# Editing a nanobody against an Actinomycetota deaminase

The target, a deaminase from Actinomycetota: MPFIRAWRYDVSQPVAHYSASYRAGDLLFVSGQLGLADGSLVEGVELQTAQALTNAQGVLMDHGLTLADVVKCTVFMTDIENFSTINSVYADAFGEHRPSRSAIAVKALPLGGLVEIEAIAHISSP

The starting nanobody (both chains are numbered sequentially): QVQLVESGGGLVQAGGSLRLSCAASGSISSFNSMGWYRQAPGKERELVAAITGSGLPAYADSVKGRFTISRDNAKNTVYLQMNSLKPEDTAVYYCNFRSRRSDSGYIEVDDYWGKGTPVTVSS

Co-folded model of the target and the binder:
């Protein structure tokens, strides 16, 4: 049977062999977000970082959560020299909130992305 | 104790506008997020708009481009400007302030809810 890939930005509808988010007890796991807007990567690492965080917040919103509920981030980048730029945008988005974090350079990201951000959030009440 | 008081609801014609306000009273810690939920009859309560402590807003898809959330930190007040209102926006609107701290790996979470302000949009 052929493998068919379909992408949707509706976090309630699985696109491939993974979900946009997954709840386990009091934790919500948010799949890695690329800097996609309207199906295309925005230009450059600064805008891709902002867009990835916006997309992550969109997934969180479907569960009544925001970036303020995130307890862990993992930040993937394709060039470690972009770290200071990525970090500046990341810090602006989180403000005084300081979730635990890993940041790592990887060989490549899907669709030629420059940055990808995954998150784990804590769900405080029903 | 913290109490939230919503105001600005009412009856409005489709295409009209309303501005909701929610002010916090009592002894108050800083808040990580402030937001607006709504509940239509027979439906589950849904998050409509939120703004984080850093000032980053987020909106449900159904209101994006029509609603604007803002905050006044000095007054501990959050606002929801609702434009181009539709009959499907009819609901009781509740504000929510959330205090969440995770310093040193400890999470302390307090949710504060208003009593609700009804909004009715007639066609």
């Amino acid at each position: 049977m052929p493998f068919i890939r379909a992408w949707r930005y509706d976090v309630s509808q699985p696109v491939a062999h993974y979900s946009a988010s997954y709840r386990a007890g009091d934790l919500l796991f948010v799949s890695g977000q690329l800097g996609l807007a309207d199906g295309s990567l925005v230009e450059g690492v600064e805008l891709q970082t902002a867009q990835a965080l916006t997309n992550a917040q969109g997934v969180l919103m479907d569960h009544g959560l925001t970036l303020a509920d995130v307890v862990k981030c993992t930040v993937f980048m394709t060039d470690i020299e972009n770290f200071s730029t990525i970090n500046s945008v990341y810090a602006d988005a989180f403000g005084e909130h300081r979730p635990s974090r890993s940041a790592i350079a990887v060989k490549a990201l899907p669709l030629g992305g420059l940055v990808e951000i995954e998150a784990i959030a804590h769900i405080s009440s029903p | 104790q913290v109490q939230l008081v919503e105001s600005g609801g009412g009856l409005v014609q489709a295409g009209g506008s309303l501005r909701l306000s929610c002010a916090a009273s009592g002894s108050i810690s800083s808040f990580n997020s402030m937001g607006w939920y709504r509940q239509a009859p027979g439906k589950e309560r849904e998050l409509v708009a939120a703004i984080t402590g850093s000032g980053l807003p987020a909106y449900a898809d159904s209101v994006k481009g029509r609603f604007t959330i803002s905050r006044d930190n000095a007054k501990n007040t959050v606002y929801l400007q609702m434009n181009s209102l539709k009959p499907e926006d009819t609901a009781v609107y509740y504000c929510n302030f959330r205090s969440r701290r995770s310093d040193s790996g400890y999470i302390e979470v307090d949710d504060y809810w208003g009593k609700g302000t009804p909004v009715t949009v007639s066609s």

Every structure and binding effect described here was computed, not measured.

## Proline 57 to histidine

Relative to the starting design, changing proline 57 to histidine in CDR2 made the nanobody a better predicted binder. Proline had grazed target Gln57, and histidine only brushed Gln57 and Thr54. The pose shifted, however: binder Ser29 met target Glu96, and binder Thr52 met Leu67 and Ala93, while binder Ser54 lost its hydrogen bond to the Ala93 backbone. This repositioning probably mattered more than histidine's own contacts. The variant became the current lead.

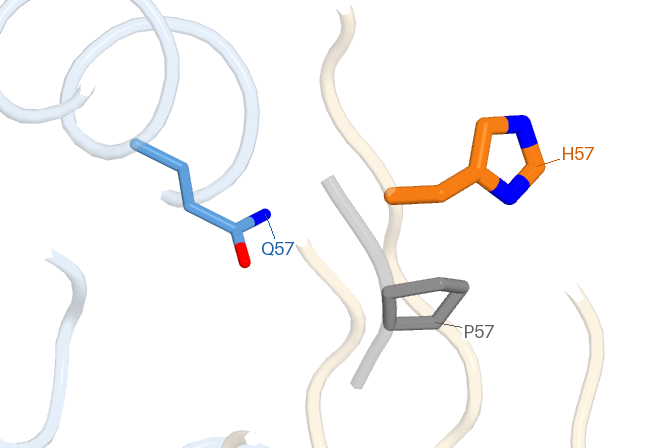
Proline 57 to histidine near target Gln57, with the old side chain gray, the new one orange and target residues blue. Only one of the repeated predictions is pictured each time, with dashes for its possible hydrogen bonds; a bond that most other predictions lack is treated as absent in the text.

## Alanine 58 to glycine

In the calculations, alanine 58 to glycine appeared to compromise binding severely. This CDR2 alanine had rested against Gln57 and Met61 on a target helix, whereas the variant had no reliable pose. Glycine removes a methyl group and loosens the backbone, and either change could have been costly.

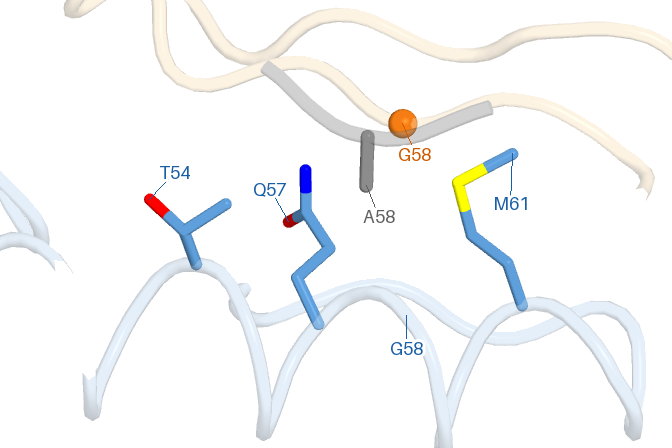
Alanine 58 to glycine, with target Thr54, Gln57, Gly58 and Met61.

## Isoleucine 51 to valine and valine 109 to isoleucine

The predicted effect on affinity of isoleucine 51 to valine with valine 109 to isoleucine was strongly detrimental. In CDR2, Ile51 had scarcely reached target Gln57; in CDR3, Val109 had packed against target Ser124. One side chain lost a carbon and the other gained one, but no dependable pose emerged, and neither edit could be singled out.

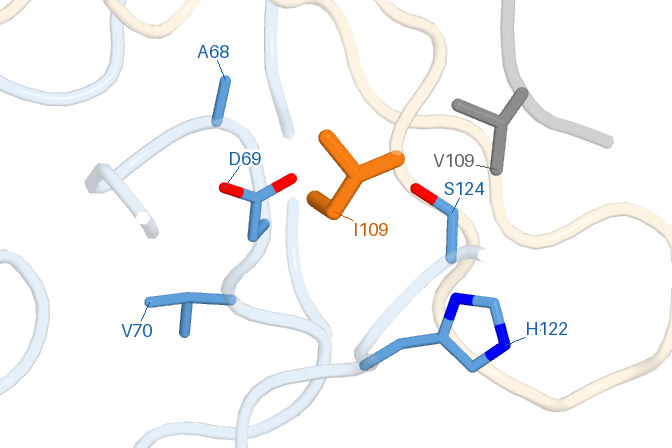
Valine 109 to isoleucine, laid onto the earlier design's pose, near target Asp69, His122 and Ser124.

## Leucine 56 to phenylalanine

The model suggested that leucine 56 to phenylalanine likely diminished binding greatly. This CDR2 leucine had lain against target Ala50 and Leu53, and the variant could not be placed with confidence. A broad, rigid ring may have fitted this nonpolar patch less well than leucine's branched tip.

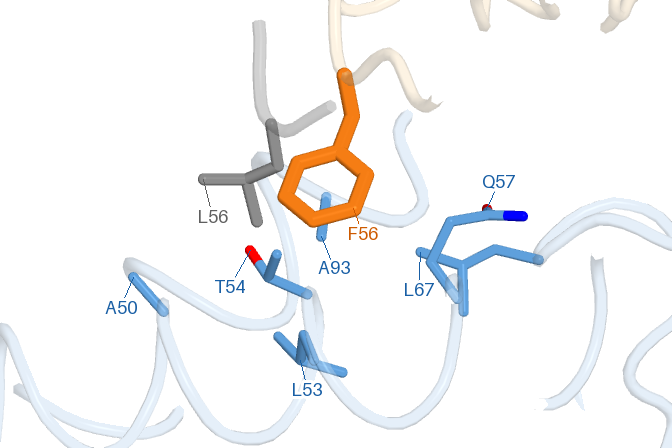
Leucine 56 to phenylalanine, with target Ala50, Leu53, Leu67 and Ala93.

## Serine 33 to isoleucine and threonine 52 to valine

With serine 33 to isoleucine and threonine 52 to valine in place, the target was predicted to be engaged far worse than by the current lead. Ser33 in CDR1 had skimmed target Thr66, Leu67 and Ala68, while Thr52 in CDR2 had packed against Leu67 and Ala93. Both edits removed a hydroxyl, and the first also added bulk, but the uncertain pose left the cause unresolved.

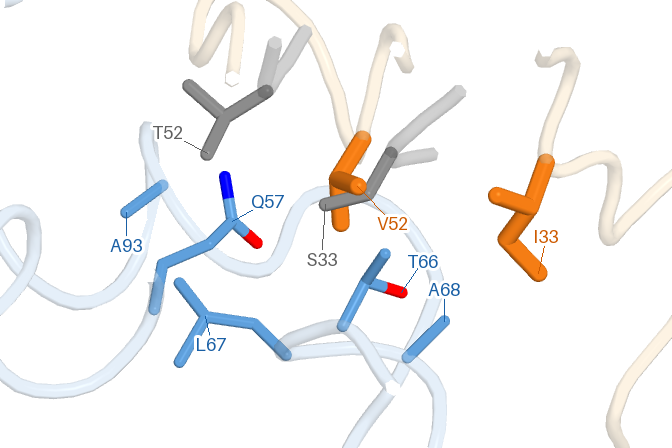
Serine 33 to isoleucine and threonine 52 to valine, with target Thr66, Leu67, Ala68 and Ala93.

## Valine 109 to alanine

Relative to the current lead, valine 109 to alanine made a much poorer predicted binder. Valine had touched target Ser124, but alanine held no consistent contact. Binder Arg98 also lost a hydrogen bond to the target Gly64 backbone, and binder Arg100 lost one to His122. These wider losses suggested that valine helped position CDR3.

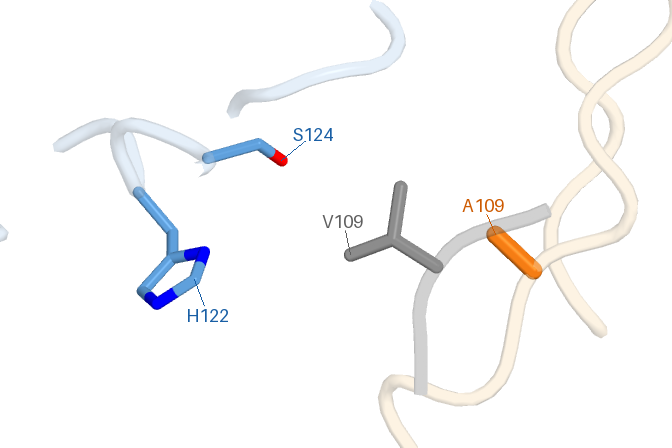
Valine 109 to alanine, with target His122 and Ser124.

## Arginine 100 to lysine

According to the calculations, arginine 100 to lysine in CDR3 appeared to boost binding. Like arginine, lysine packed against target Asp69 and His122, formed a salt bridge with Asp69, and hydrogen-bonded to the backbone and side chain of His122. It added a hydrogen bond to Ser124, although binder Val109 stopped packing there. Its compact charged tip may have fitted these polar partners better than arginine's flat guanidinium group. This variant became the current lead.

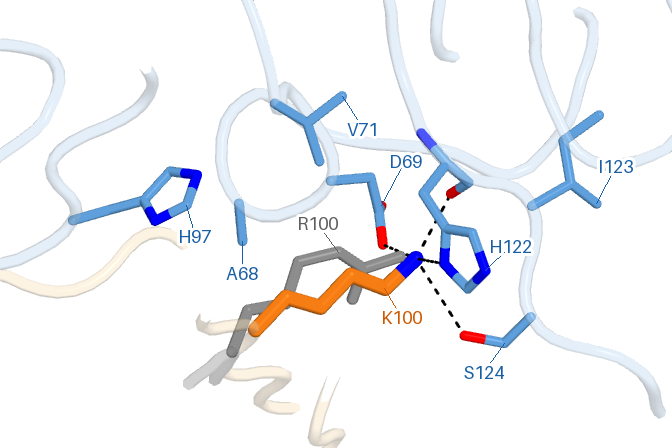
Arginine 100 to lysine, with target Asp69, His97, His122 and Ser124.

## Serine 54 to isoleucine and leucine 56 to valine

The computed effect on affinity of serine 54 to isoleucine with leucine 56 to valine, both in CDR2, was heavily detrimental. Ile54 kept serine's packing against target Asp92 and added a hydrogen bond between their backbones. Val56 touched target Ala93 but gave up leucine's contacts with Ala50 and Leu53 and its backbone hydrogen bond to Gln57. Binder Thr52 also left Ala93. Valine's shorter reach or a nonpolar group beside aspartate could have been responsible.

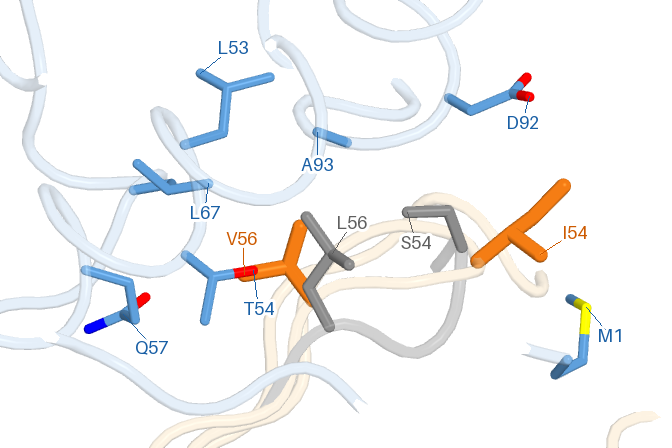
Serine 54 to isoleucine and leucine 56 to valine, with target Leu53, Gln57, Asp92 and Ala93.

## Leucine 56 to methionine

By the model's account, leucine 56 to methionine likely diminished binding sharply. Methionine retained target Leu53 and the hydrogen bond to Gln57, but exchanged Ala50 for Thr54, Leu67 and Ala93. Binder Phe31 gained packing against Ala68 and Phe94, and binder Ser33 bonded to Thr66. Meanwhile, binder Thr52 lost Leu67 and Ala93, and binder Ser54 lost Asp92. The longer, flexible chain may have displaced its CDR2 neighbors.

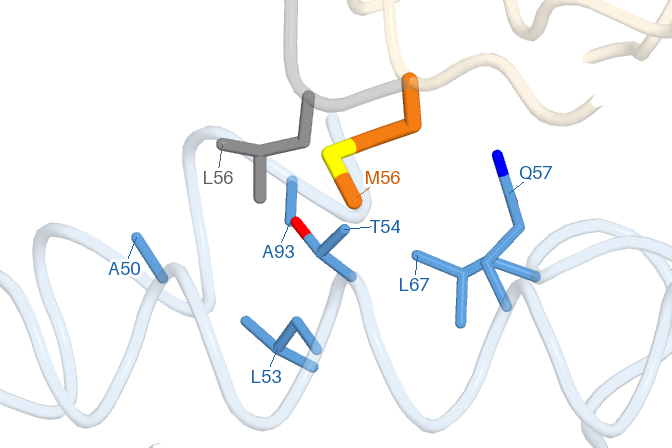
Leucine 56 to methionine, with target Leu53, Thr54, Leu67 and Ala93.

## Tyrosine 59 to isoleucine and valine 109 to histidine

With tyrosine 59 to isoleucine and valine 109 to histidine in place, modelled engagement was much worse than for the current lead. Tyr59 in CDR2 had only grazed target Met61, as Val109 had His122 and Ser124. The variant found no convincing pose, and such light contacts did not explain so large a loss.

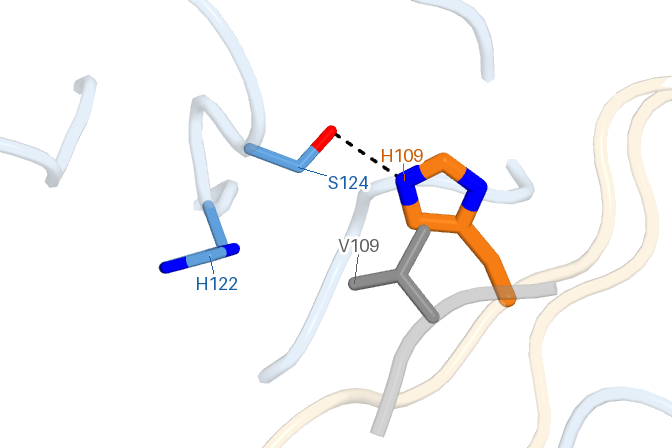
Valine 109 to histidine, with target His122 and Ser124.

## Threonine 52 to isoleucine and histidine 57 to proline

Compared with the current lead, threonine 52 to isoleucine with histidine 57 to proline made a better predicted binder. Thr52 had packed against target Leu67 and Ala93; the larger, nonpolar isoleucine spanned Gln57, Thr66 and Leu67. The restored proline lacked even histidine's faint contacts. In CDR1, Asn32 gained packing against target Ala68 and His97, and Ser33 hydrogen-bonded to Thr66. Binder Ser54 stopped packing against Asp92, and binder Leu56 left Ala50 and Leu53.

Isoleucine plausibly suited the surface around Leu67, but its contribution was not isolated. Both edits were carried forward as the current lead.

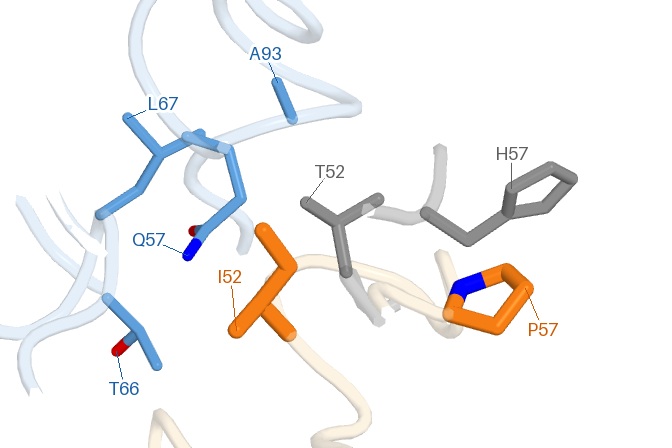
Threonine 52 to isoleucine and histidine 57 to proline, with target Gln57, Thr66, Leu67 and Ala93.

## Alanine 58 to glycine alongside Ile52

In this background, alanine 58 to glycine appeared to compromise predicted binding. Alanine's packing against target Gln57 gave way to glancing contacts with Gln57 and Met61. In CDR2, Ile52 reached target Ala68, and Ser54 and Pro57 gained hydrogen bonds to Ala93 and Gln57, respectively. However, binder Asn32 and Ser33 lost their new contacts, suggesting that alanine helped seat both loops.

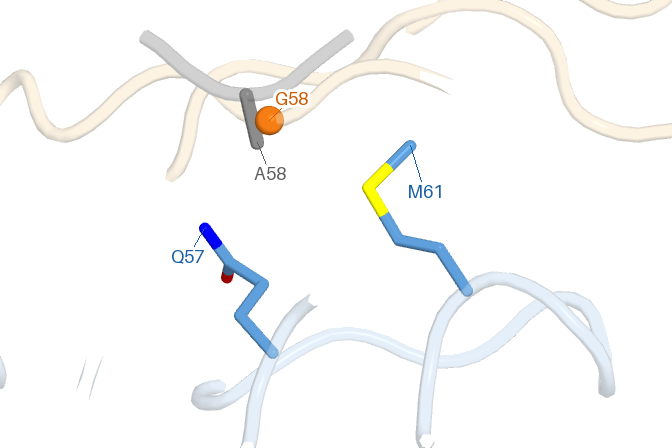
Alanine 58 to glycine, with target Gln57 and Met61.

## Methionine 34 to serine and leucine 56 to phenylalanine

The expected effect on affinity of methionine 34 to serine with leucine 56 to phenylalanine was severely detrimental. CDR1 position 34 made no lasting target contact either way, and phenylalanine packed against target Ala93 as leucine now did. Yet binder Ser33 lost its bond to Thr66, framework Tyr37 its packing against Gly64, and binder Ile52 its contact with Gln57. Either edit might have unsettled the loops.

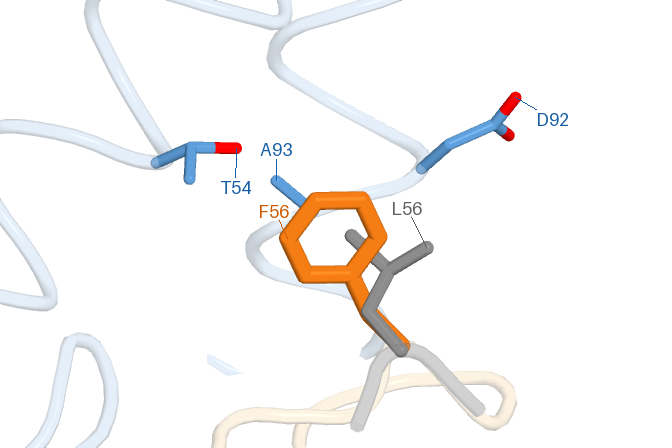
Leucine 56 to phenylalanine, with target Thr54, Asp92 and Ala93.

## Leucine 56 to phenylalanine and serine 104 to glycine

The model indicated that leucine 56 to phenylalanine with serine 104 to glycine likely diminished binding greatly. The ring kept target Ala93 and added Leu67, while CDR3 position 104 had no stable contact before or after. Binder Asn32 left Ala68, and binder Ser33 and Ser54 lost hydrogen bonds to Thr66 and the Asp92 backbone, respectively. These losses may have outweighed the added packing.

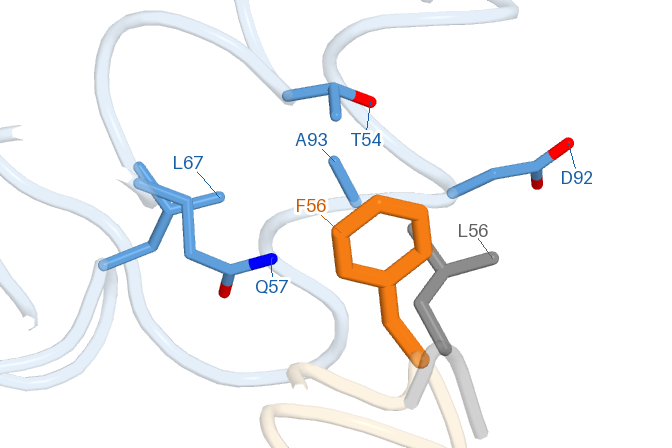
Leucine 56 to phenylalanine, with target Leu67, Asp92 and Ala93.

## Leucine 56 to phenylalanine and tyrosine 106 to aspartate

With leucine 56 to phenylalanine and tyrosine 106 to aspartate in place, the target was predicted to be engaged less well than by the current lead. Phenylalanine added target Thr54 and Leu67 to leucine's contact with Ala93, and neither residue at CDR3 position 106 touched the target consistently. The contacts did not explain the decline.

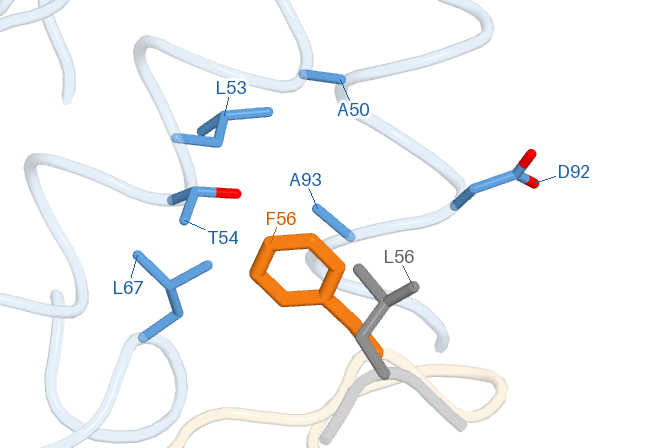
Leucine 56 to phenylalanine, with target Leu53, Thr54, Leu67 and Ala93.

## Leucine 56 to phenylalanine alone

Relative to the current lead, leucine 56 to phenylalanine alone made a far poorer predicted binder. The ring left target Ala93 and merely brushed Thr54. Framework Leu47 gained target Leu65, but binder Asn32, Ile52 and Ser54 lost contacts with Ala68, Gln57 and Asp92, respectively. The ring's differing placements across variants suggested that it had no well-matched seat.

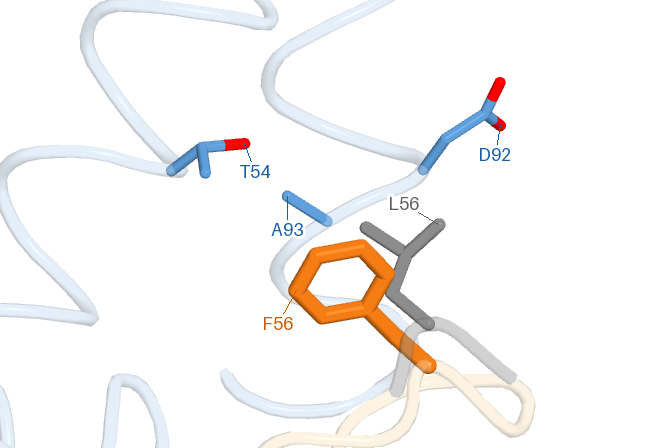
Leucine 56 to phenylalanine alone, with target Thr54, Asp92 and Ala93.

## Asparagine 32 to tyrosine

In the calculations, asparagine 32 to tyrosine appeared to compromise binding badly. This CDR1 asparagine had packed against target Ala68 and His97, and the variant yielded no trustworthy pose. The aromatic ring may have been too bulky for the space.

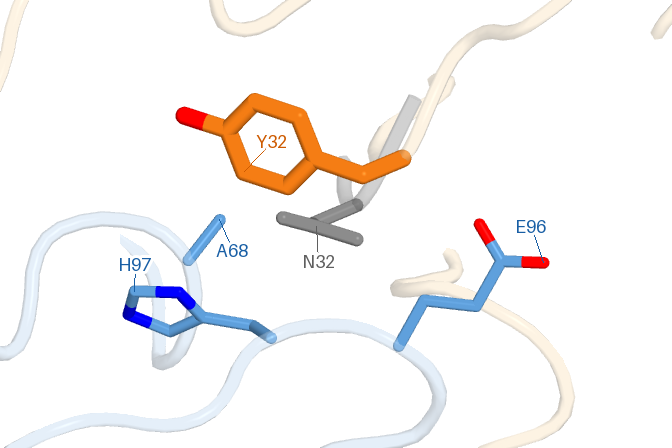
Asparagine 32 to tyrosine, with target Ala68, Glu96 and His97.

## What the predictions favor against this target

The best design differed from the start only by threonine 52 to isoleucine and arginine 100 to lysine. It was predicted to bind far better, through a confidently modelled interface.

Its sequence: QVQLVESGGGLVQAGGSLRLSCAASGSISSFNSMGWYRQAPGKERELVAAIIGSGLPAYADSVKGRFTISRDNAKNTVYLQMNSLKPEDTAVYYCNFRSKRSDSGYIEVDDYWGKGTPVTVSS

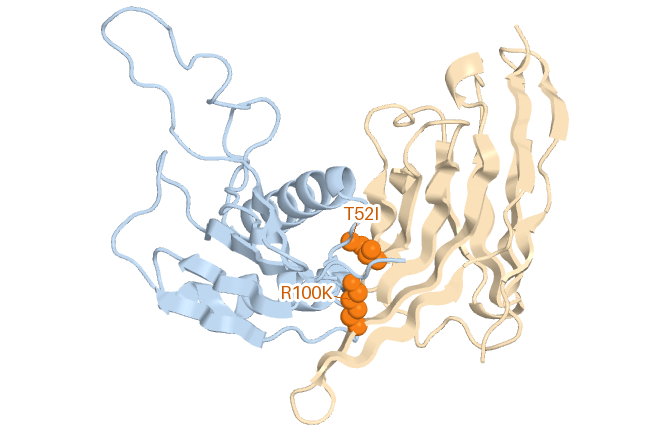
The final complex, with the target pale blue, the binder pale orange and the side chains that differ from the start as orange spheres.

The predictions favored positive charge in CDR3, where Arg98 and Lys100 both formed salt bridges with target Asp69. Lysine was preferred at position 100, where it also hydrogen-bonded to target His97, His122 and Ser124. Binder Ile107 packed against His122.

Elsewhere, they favored closely fitting nonpolar side chains: binder Ile52 against target Gln57, Thr66 and Leu67, Leu56 against Ala93, and Ala58 against Gln57. Framework Leu47 covered target Met61 and Gly64, and Tyr37 bonded to the Gly64 backbone. Small polar binder residues completed the interface, with Asn32 against Ala68 and His97, Ser33 bonded to Thr66, and Ser54 bonded to Asp92.

The predictions argued against glycine at binder position 58, tyrosine at 32, alanine at 109, and phenylalanine or methionine at 56. Every variant that replaced Leu56 or Val109 fared worse, so both are best retained, even where a substitute offers new contacts.